The starting design is a 120-residue nanobody that sits against a TIGR03084 family protein, using all three CDR loops and part of its framework. All structures and binding effects described here are computed predictions, not laboratory measurements.

Target sequence: MINEILDDLRAESAVLDDLVAPLDDWSAPTPAAGWTVAHQISHLRWTDRIAVLAATDPDAFAERLKTASPDLVDVGAAEPVTLAEWRASRVALEEALLGVPAGGKVPWFGPPMSPASMATARLMETWAHGQDVADALGVVREPTARLKHVAHIAVRAFGYAFLVNGMSAPQEPVRVQLTGPGGEVWAWGPEDAENRITGPALDFCLLATRRRHRDDLAVTAVGDVARAWLPIAQAFAGPPGSGREKESS

Starting design: QVQLVESGGGMVQPGGSLRLSCAASGFSLLEAINSWVRRAPGKGPEWVSTILAYSNSASYADSVKGRFTISRDNAKNTLYLQMNSLKPEDTALYYCATATYDDDLLDVHWGQGTQVTVSS

Co-folded model of the target and the binder:
Amino acid sequence: MINEILDDLRAESAVLDDLVAPLDDWSAPTPAAGWTVAHQISHLRWTDRIAVLAATDPDAFAERLKTASPDLVDVGAAEPVTLAEWRASRVALEEALLGVPAGGKVPWFGPPMSPASMATARLMETWAHGQDVADALGVVREPTARLKHVAHIAVRAFGYAFLVNGMSAPQEPVRVQLTGPGGEVWAWGPEDAENRITGPALDFCLLATRRRHRDDLAVTAVGDVARAWLPIAQAFAGPPGSGREKESS
Amino acid sequence: QVQLVESGGGMVQPGGSLRLSCAASGFSLLEAINSWVRRAPGKGPEWVSTILAYSNSASYADSVKGRFTISRDNAKNTLYLQMNSLKPEDTALYYCATATYDDDLLDVHWGQGTQVTVSS
């Protein structure tokens, strides 16, 4: 069952909801170039609706995207949005994912994924875009155990990060060992791997979602594969490239 | 078995055009993330372009933006790279690459490459 992931998605959405609900308007610019708080919320609402379509009518999803323009994401983000609409899209998404038959897959902009994987991806997106909103508002969010989901996707996207940087994925294993917000150890990969990535889980998630520059973070890489991966890590589909600029000292 | 076979390379003068093809078998390009990568003489690999699954959403390296176009023909299961206004620095071995899932990881498959040479 995917109920634990959906509970965490709901909790993550509630954090962002609490940030935006009291605002007089959503016109503040965010660190994502050209995107205001309104664009961030509209994007999440739009993406929820596309995920509902993908989960409930995969053929219609494929048909819709066959003819979509290259600027599809920007057009979706620019649509007017209300808080009530975003709240409704979150509910519709949970219902749609729970309605996928056992063993069913949900198509997406990458390879098809399980409903649980889709919910995890939606959680990562909500957290990452929520960071852009928090940055716009000058708010520091408390890290939570839900960061484990974001880190998990970044680890799963190992091969994709190499592809979009024009590299073959190395075959040597990598141990990713992170410190959670309560001091927990979160780990992926073999315990005895020579290639290792270590650091605070928050820092790894900020790096992998491109919300902070590597030099502002306490993430360490040991071994040639780990050192190659760390500067290119990304948890999302899309081009390689510019993360956030390094903070002035 | 996943196979990717590039073709359409050759010699061309500066300012010319070529269209590269990448024929895929063993999986559907529609359901994968597909890229072109190049390797110039004496240099490491350089990402050129990516087209996402199920859409025409494409991205390009700054060095080729406006000159190159990635596309996918789903009926032929073939990826293309239209290269216009070619420059000598575009001389490289061009590979198609695709990302699919294998046991919860995105796995990447590569073709053998097709040579593009831009010289007078």
């Amino acid at each position: 069952m995917i109920n634990e992931i959906l509970d965490d998605l709901r909790a993550e959405s509630a954090v962002l909801d609490d940030l935006v609900a009291p605002l007089d308007d959503w016109s503040a610019p965010t660190p994502a170039a050209g995107w205001t708080v309104a664009h961030q919320i509209s994007h999440l609402r739009w993406t929820d609706r596309i995920a509902v379509l993908a989960a409930t009518d995969p053929d219609a999803f494929a048909e819709r995207l066959k003819t979509a323009s290259p600027d599809l994401v920007d057009v979706g983000a620019a649509e007017p949005v209300t808080l009530a609409e975003w709240r409704a899209s979150r509910v519709a998404l949970e219902e749609a994912l729970l309605g996928v038959p056992a063993g069913g897959k949900v198509p997406w902009f990458g390879p098809p994924m399980s409903p649980a994987s889709m919910a995890t991806a939606r959680l990562m997106e909500t957290w990452a875009h929520g960071q852009d909103v928090a940055d716009a508002l000058g708010v520091v969010r408390e890290p939570t155990a839900r960061l484990k989901h974001v880190a998990h996707i970044a680890v799963r996207a190992f091969g994709y990060a190499f592809l979009v940087n024009g590299m073959s994925a190395p075959q040597e294993p990598v141990r990713v060992q992170l410190t959670g917000p309560g001091g927990e150890v979160w780990a992926w990969g073999p315990e005895d791997a020579e290639n290792r990535i270590t650091g605070p889980a928050l820092d790894f998630c900020l790096l992998a979602t491109r919300r902070r520059h590597r030099d502002d973070l306490a993430v360490t890489a040991v071994g040639d594969v780990a050192r190659a991966w760390l500067p290119i890590a990304q948890a999302f589909a899309g081009p390689p490239g510019s993360g956030r600029e390094k903070e002035s000292s | 078995q996943v196979q990717l076979v590039e073709s359409g390379g050759g010699m061309v003068q500066p300012g010319g055009s070529l269209r590269l093809s990448c024929a895929a078998s063993g999986f559907s390009l529609l359901e994968a993330i597909n890229s072109w990568v190049r390797r110039a003489p004496g240099k490491g690999p350089e990402w050129v372009s990516t087209i996402l699954a199920y859409s025409n959403s494409a991205s390009y390296a700054d060095s080729v933006k406006g000159r190159f176009t990635i596309s996918r023909d789903n009926a032929k299961n073939t990826l293309y790279l239209q290269m216009n206004s070619l420059k000598p620095e575009d001389t490289a071995l061009y590979y198609c690459a695709t990302a699919t899932y294998d046991d919860d990881l995105l796995d990447v498959h590569w073709g053998q490459g097709t040579q593009v040479t831009v010289s007078s």

Residues are numbered sequentially along each chain, not by an antibody scheme. In CDR1, binder Ile33 rests against target Gly110, Pro111 and Tyr160. In CDR2, binder Ala53 pairs its backbone with that of target Phe109, while binder Tyr54 leans on the target helix bearing Phe61, Ala62 and Leu65. CDR3 covers target Pro111 and the helix running through Arg156 and Leu163, and the framework meets the target from Val164 to Ser168.

## Variant 1: Y101L and L106S

Binder Tyr101 lies against target Pro111, and binder Leu106 against target Pro111 and Tyr160. What verdict would you give Y101L with L106S for binding?

Prediction: Neutral; computed binding is about flat, and the starting design remains the running best. Leu101 only grazes target Pro111 and Pro112, while Ser106 hydrogen-bonds to the backbone of target Arg156. The polar gains may offset the lost packing.

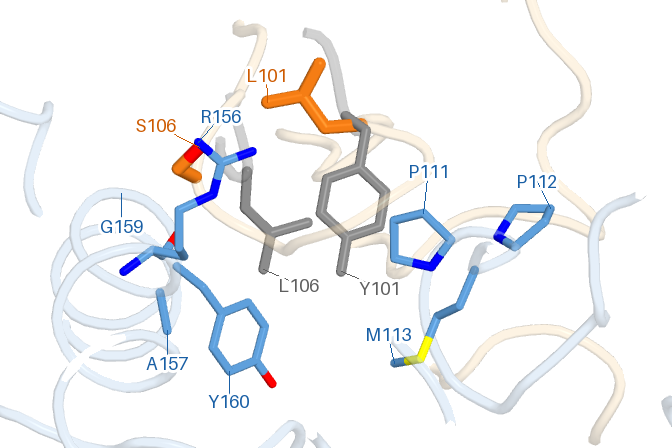
Y101L and L106S, with old side chains gray and new ones orange, near target Pro111, Arg156 and Tyr160 in blue. These views use one predicted model apiece and draw its polar contacts as dashes; the description keeps to bonds found in a majority of the models.

## Variant 2: A99Y and Y101R

Binder Ala99 scarcely reaches target Pro111 and Leu163, and binder Tyr101 rests on the same proline. Does A99Y with Y101R compromise recognition of the target?

Prediction: No, modelled recognition improves, and this becomes the running best. Tyr99 fits against target Pro111, Tyr160 and Leu163, while binder Leu106 loses Tyr160. Arg101 lies along target Pro111 and Met113 and hydrogen-bonds to the Pro112 backbone. Together these gains probably outweigh placing its positive charge near target Arg156, though neither substitution can be credited alone.

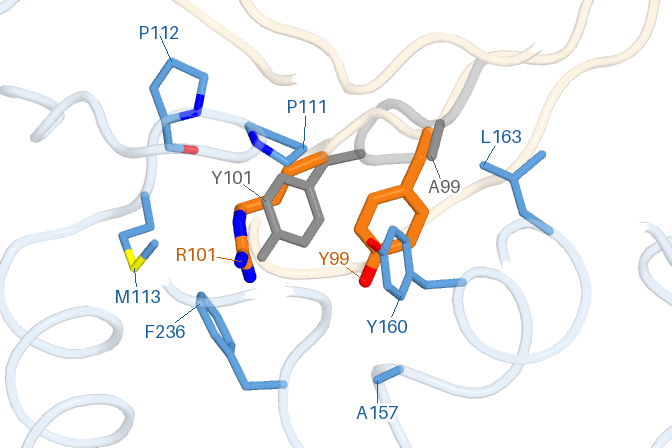
A99Y and Y101R with target Pro111, Pro112, Met113, Tyr160 and Leu163.

## Variant 3: D104R

Binder Asp104 hydrogen-bonds to target Ser117 and, through its own backbone, to target Arg156. Is the D104R variant worse at binding than the running best?

Prediction: Yes, it is expected to be worse. Arg104 loses both bonds and only brushes target Arg156, and binder Tyr99 slips off target Leu163. A long cation is probably a poor replacement for a short hydrogen-bond acceptor beside a target arginine.

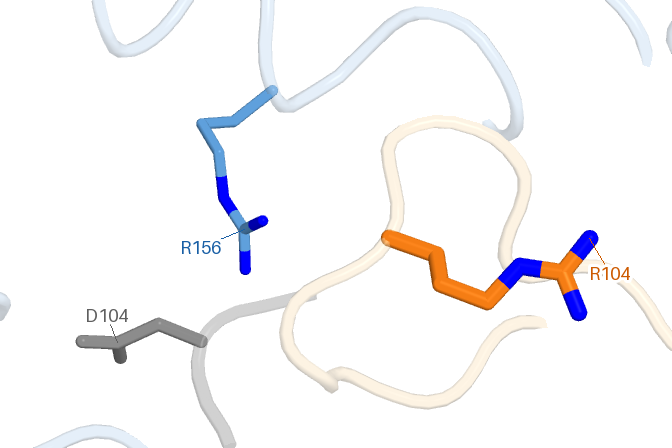
D104R near target Arg156, with the old binder laid onto the new pose.

## Variant 4: I33R and T100S

Binder Ile33 contacts target Gly110 and Tyr160, while binder Thr100 skims target Pro111. In which direction does I33R with T100S push binding?

Prediction: Steeply downward in the model. The variant cannot be placed reliably, so its contacts are unknown. A long, charged side chain plausibly fits badly in the snug, nonpolar site of Ile33, although T100S may contribute.

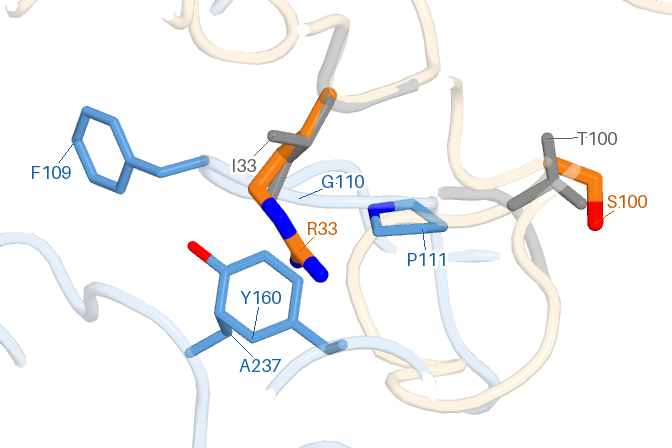
I33R and T100S laid onto the earlier design's pose, near target Gly110, Pro111 and Tyr160.

## Variant 5: I33E and A53V

Binder Ile33 meets target Gly110 and Tyr160. Binder Ala53 nestles against target Phe109 and Gly110, sharing a backbone hydrogen bond with the former. What verdict would you give I33E with A53V?

Prediction: Strongly unfavourable; computed binding falls a long way, and no trustworthy arrangement emerges. Burying a carboxylate could be costly, and a branched valine could crowd the backbone pairing, but the two effects cannot be separated.

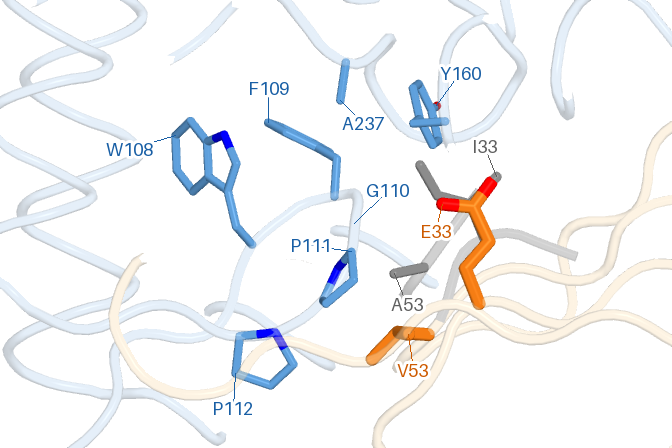
I33E and A53V with target Phe109, Gly110, Pro111 and Tyr160.

## Variant 6: Y54I and T100I

Binder Tyr54 touches target Phe61, Pro107 and Pro112, whereas binder Thr100 hardly meets target Pro111. Does Y54I with T100I compromise recognition?

Prediction: Yes, predicted recognition is severely compromised, and the binder's placement is too uncertain to read contacts from. Losing a ring that spans a target helix and loop is a plausible cause, though the change at binder position 100 may also matter.

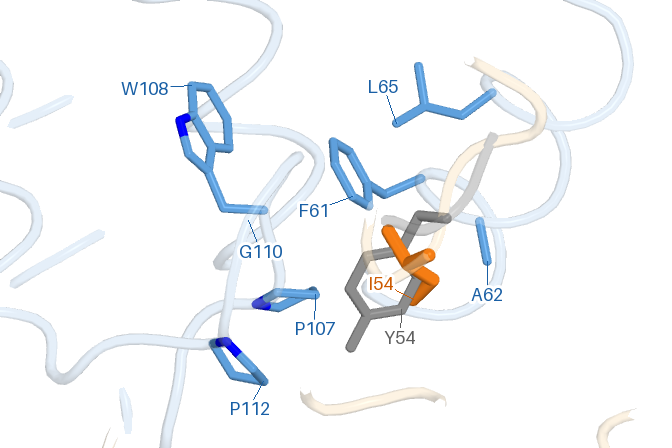
Y54I with target Phe61, Leu65, Pro107 and Pro112.

## Variant 7: Y54V and Y99L

Binder Tyr54 spans target Phe61, Pro107 and Pro112, and binder Tyr99 spans target Pro111, Tyr160 and Leu163. Is the variant with Y54V and Y99L worse at binding than the running best?

Prediction: Yes, it is modelled as worse. Val54 touches target Phe61 and Ala62 but neither proline, and Leu99 keeps only target Tyr160. Both replacements are hydrophobic, which suggests that the reach or flat shape of a ring matters at one or both sites.

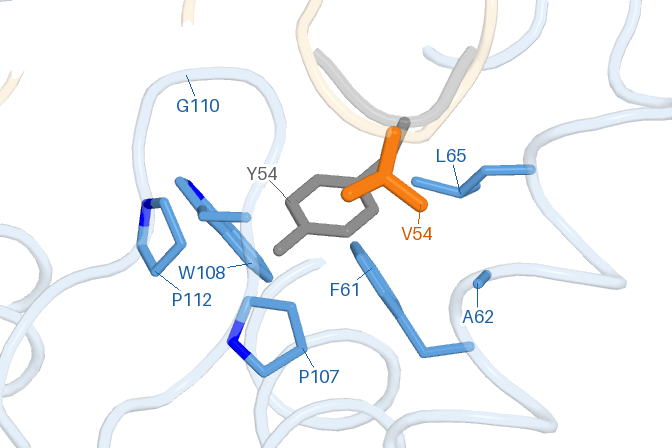
Y54V with target Phe61, Ala62, Pro107 and Pro112.

## Variant 8: S35V

Binder Ser35, in CDR1, sits against target Leu163. In which direction does S35V push binding?

Prediction: Upward in the model, and S35V joins the running best. Val35 touches the same leucine, so no new partner explains the gain. The likely reason is a better chemical match, with methyl groups in place of a hydroxyl beside a hydrophobic side chain.

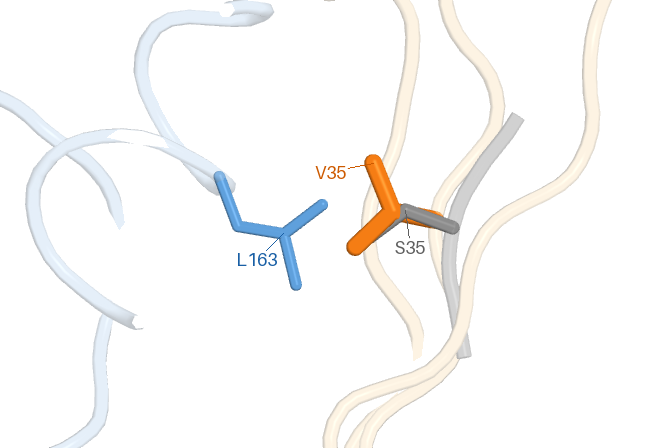
S35V beside target Leu163.

## Variant 9: A53D and Y99W

Binder Ala53 bonds to the backbone of target Phe109 and lies against it and Gly110. Binder Tyr99 contacts target Pro111, Tyr160 and Leu163. What verdict would you give A53D with Y99W?

Prediction: Strongly unfavourable; expected binding drops sharply. With no dependable structure, any explanation is tentative: aspartate may bring charge too close to the target loop, tryptophan may overfill the tyrosine's space, or both.

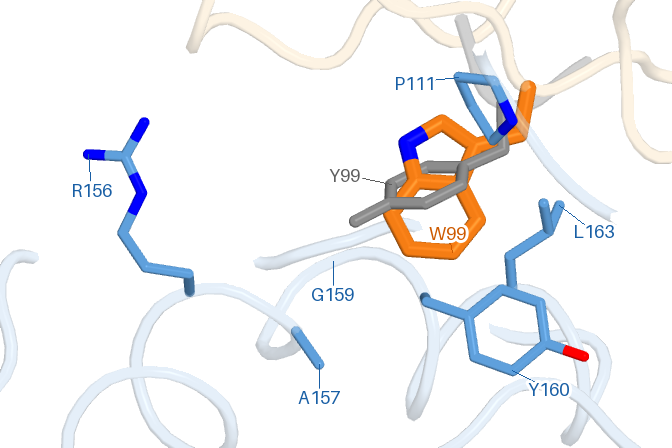
Y99W with target Pro111, Tyr160 and Leu163.

## Variant 10: I33F

Binder Ile33 is seated against target Gly110, Pro111 and Tyr160. Does I33F compromise recognition?

Prediction: Yes, computed recognition suffers greatly. Phe33 touches the same target residues, so the contacts alone do not explain the loss. The site may accommodate a compact, branched side chain better than a broad, rigid ring.

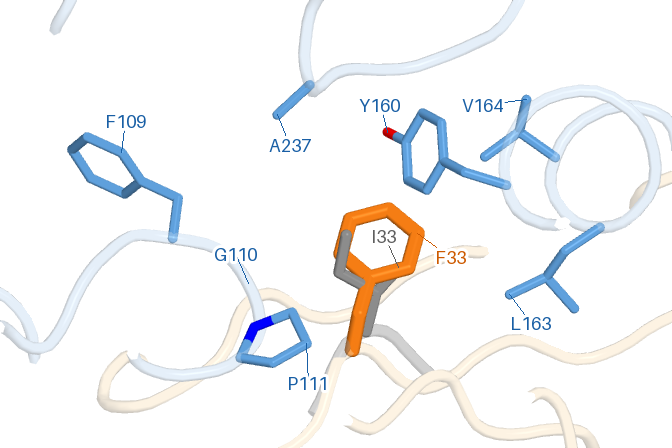
I33F with target Gly110, Pro111 and Tyr160.

## Variant 11: N56Q and S57I

In CDR2, binder Asn56 hydrogen-bonds to the backbone of target Lys66, and binder Ser57 has no lasting target contact. Is the variant with N56Q and S57I worse at binding than the running best?

Prediction: No, it is predicted to be better, and both substitutions carry forward. Gln56 gives up the hydrogen bond, but Ile57 settles against target Pro70, Leu72 and Phe109. Elsewhere, binder Asp104 trades a salt bridge with target Lys105 for hydrogen bonds to target Ser114 and Ser117. Covering the hydrophobic patch plausibly helps, though neither substitution is tested alone.

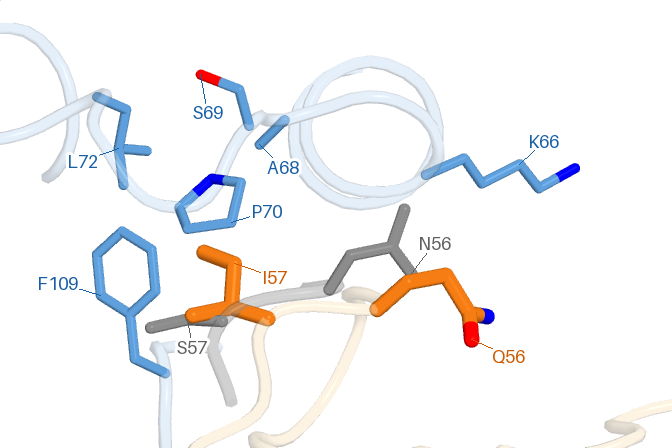
N56Q and S57I with target Lys66, Pro70, Leu72 and Phe109.

## Variant 12: Y54V and R101D

Binder Tyr54 now contacts target Phe61, Ala62, Leu65, Pro107 and Pro112. Binder Arg101 touches target Pro111 and Met113 and bonds to the Pro112 backbone. In which direction does Y54V with R101D push binding?

Prediction: Downward, as modelled. Val54 keeps the helix but loses both prolines, Asp101 retains only target Pro111, and binder Asp104 loses its bonds to the target serines. Removing the like charge near target Arg156 apparently cannot repay these losses.

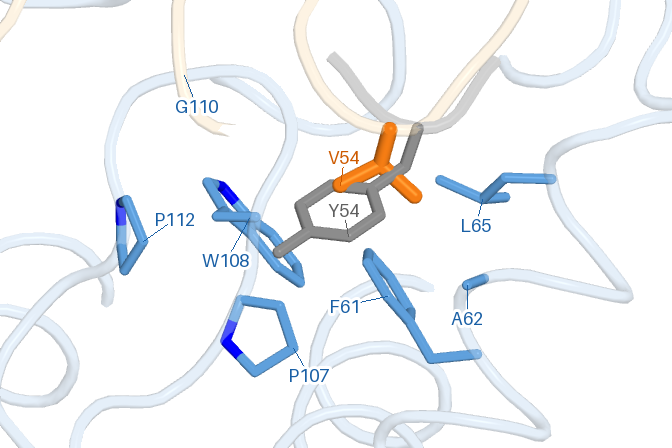
Y54V with target Phe61, Ala62, Leu65, Pro107 and Pro112.

## Variant 13: Y54V and S55I

Binder Tyr54 links the target's Phe61 helix to its Pro107 and Pro112, and binder Ser55 touches target Leu65. What verdict would you give Y54V with S55I?

Prediction: Strongly unfavourable; predicted binding goes far down. Val54 holds only target Phe61 and Ala62. Ile55 reaches target Leu65, Ala68, Leu72 and Phe109, but binder Ile57 loses that phenylalanine. The two isoleucines may compete for one patch, compounding the loss of the ring.

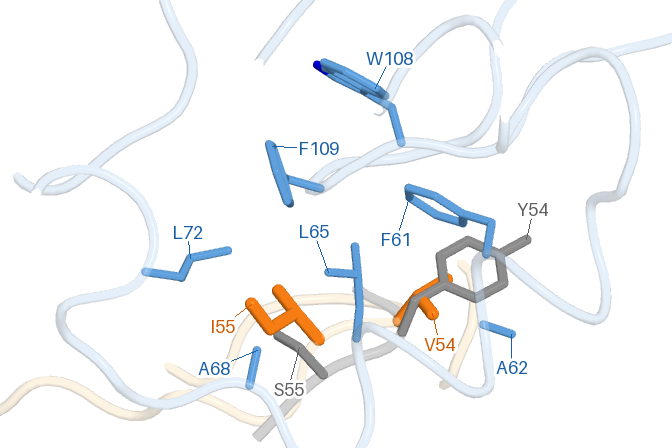
Y54V and S55I with target Phe61, Leu65, Leu72 and Phe109.

## Variant 14: S55R and A97G

Binder Ser55 rests on target Leu65, and binder Ala97, in CDR3, makes only glancing contact with target Leu163. Does S55R with A97G compromise recognition?

Prediction: Yes, modelled recognition is heavily compromised. Arg55 keeps target Leu65 and hydrogen-bonds to the backbones of target Ala68 and Ser69, while Gly97 stays marginal. However, binder Ile33, Trp47 and Tyr54 lose target Pro111, Val164 and Pro112, respectively. The bulky arginine may shift the binder, or glycine may loosen the base of CDR3.

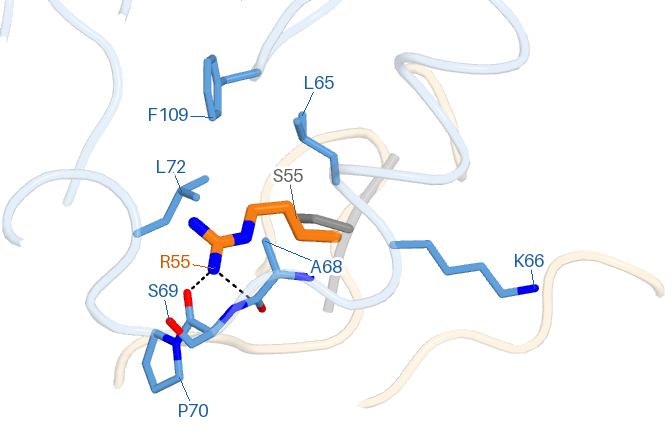
S55R with target Leu65, Ala68 and Ser69.

## Variant 15: Y99K

Binder Tyr99 lies against target Pro111 and Tyr160. Is the Y99K variant worse at binding than the running best?

Prediction: Yes, its computed binding is worse. Lys99 keeps target Tyr160, but both it and binder Arg101 lose target Pro111. A flexible, charged chain probably cannot replace the broad face that tyrosine offers these rings.

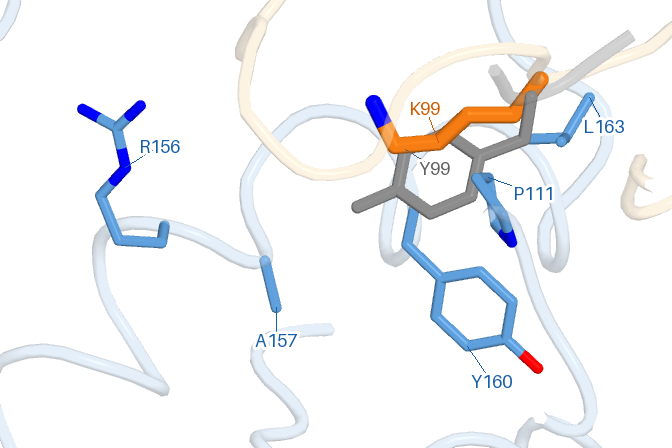
Y99K with target Pro111, Arg156 and Tyr160.

## Variant 16: I33G

Binder Ile33 occupies the space by target Gly110, Pro111 and Tyr160. In which direction does I33G push binding?

Prediction: Downward in the model. Gly33 just grazes target Pro111, and binder Asp104 leaves the target serines for a hydrogen bond to target His152. Removing the side chain probably leaves a gap and lets the interface shift.

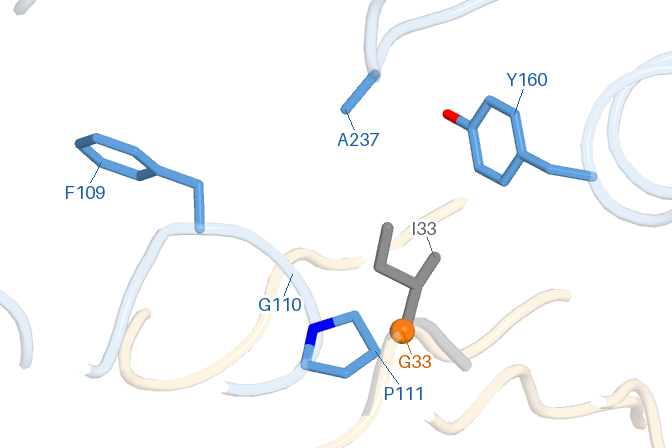
I33G with target Gly110, Pro111 and Tyr160.

## The best design and what the predictions favour

Variant 11 is the best overall, carrying S35V, N56Q, S57I, A99Y and Y101R. It is predicted to bind far better than the starting design, with a confidently modelled interface.

Final design: QVQLVESGGGMVQPGGSLRLSCAASGFSLLEAINVWVRRAPGKGPEWVSTILAYSQIASYADSVKGRFTISRDNAKNTLYLQMNSLKPEDTALYYCATYTRDDDLLDVHWGQGTQVTVSS

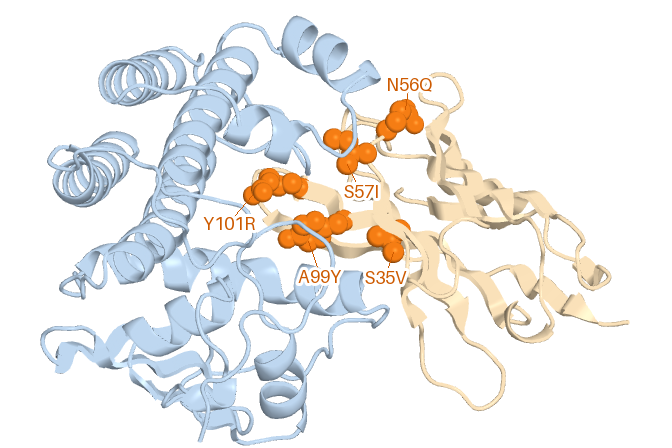
The final complex, with the target pale blue, the binder pale orange and side chains that differ from the start as orange spheres.

The predictions favour closely fitted, largely nonpolar contacts around the target's Phe109 to Pro112 loop and the helices on either side. On the binder, that means isoleucine at 33, valine at 35 against target Leu163, tyrosines at 54 and 99 to bridge loop and helix, and isoleucine at 57 over target Pro70, Leu72 and Phe109. Binder Ala53 and Arg101 hydrogen-bond to the loop's backbone, and binder Asp104 to nearby target serines. Binder Trp47 and Trp110 add framework contacts but are never varied.

Single substitutions argue against phenylalanine or glycine at binder position 33, lysine at 99 and arginine at 104. Paired substitutions, whose evidence is less direct, argue against charge at 33, larger residues at 53 or 55, and loss of the ring at 54. Added contacts seem worthwhile only when the packing around the target's central loop is largely preserved.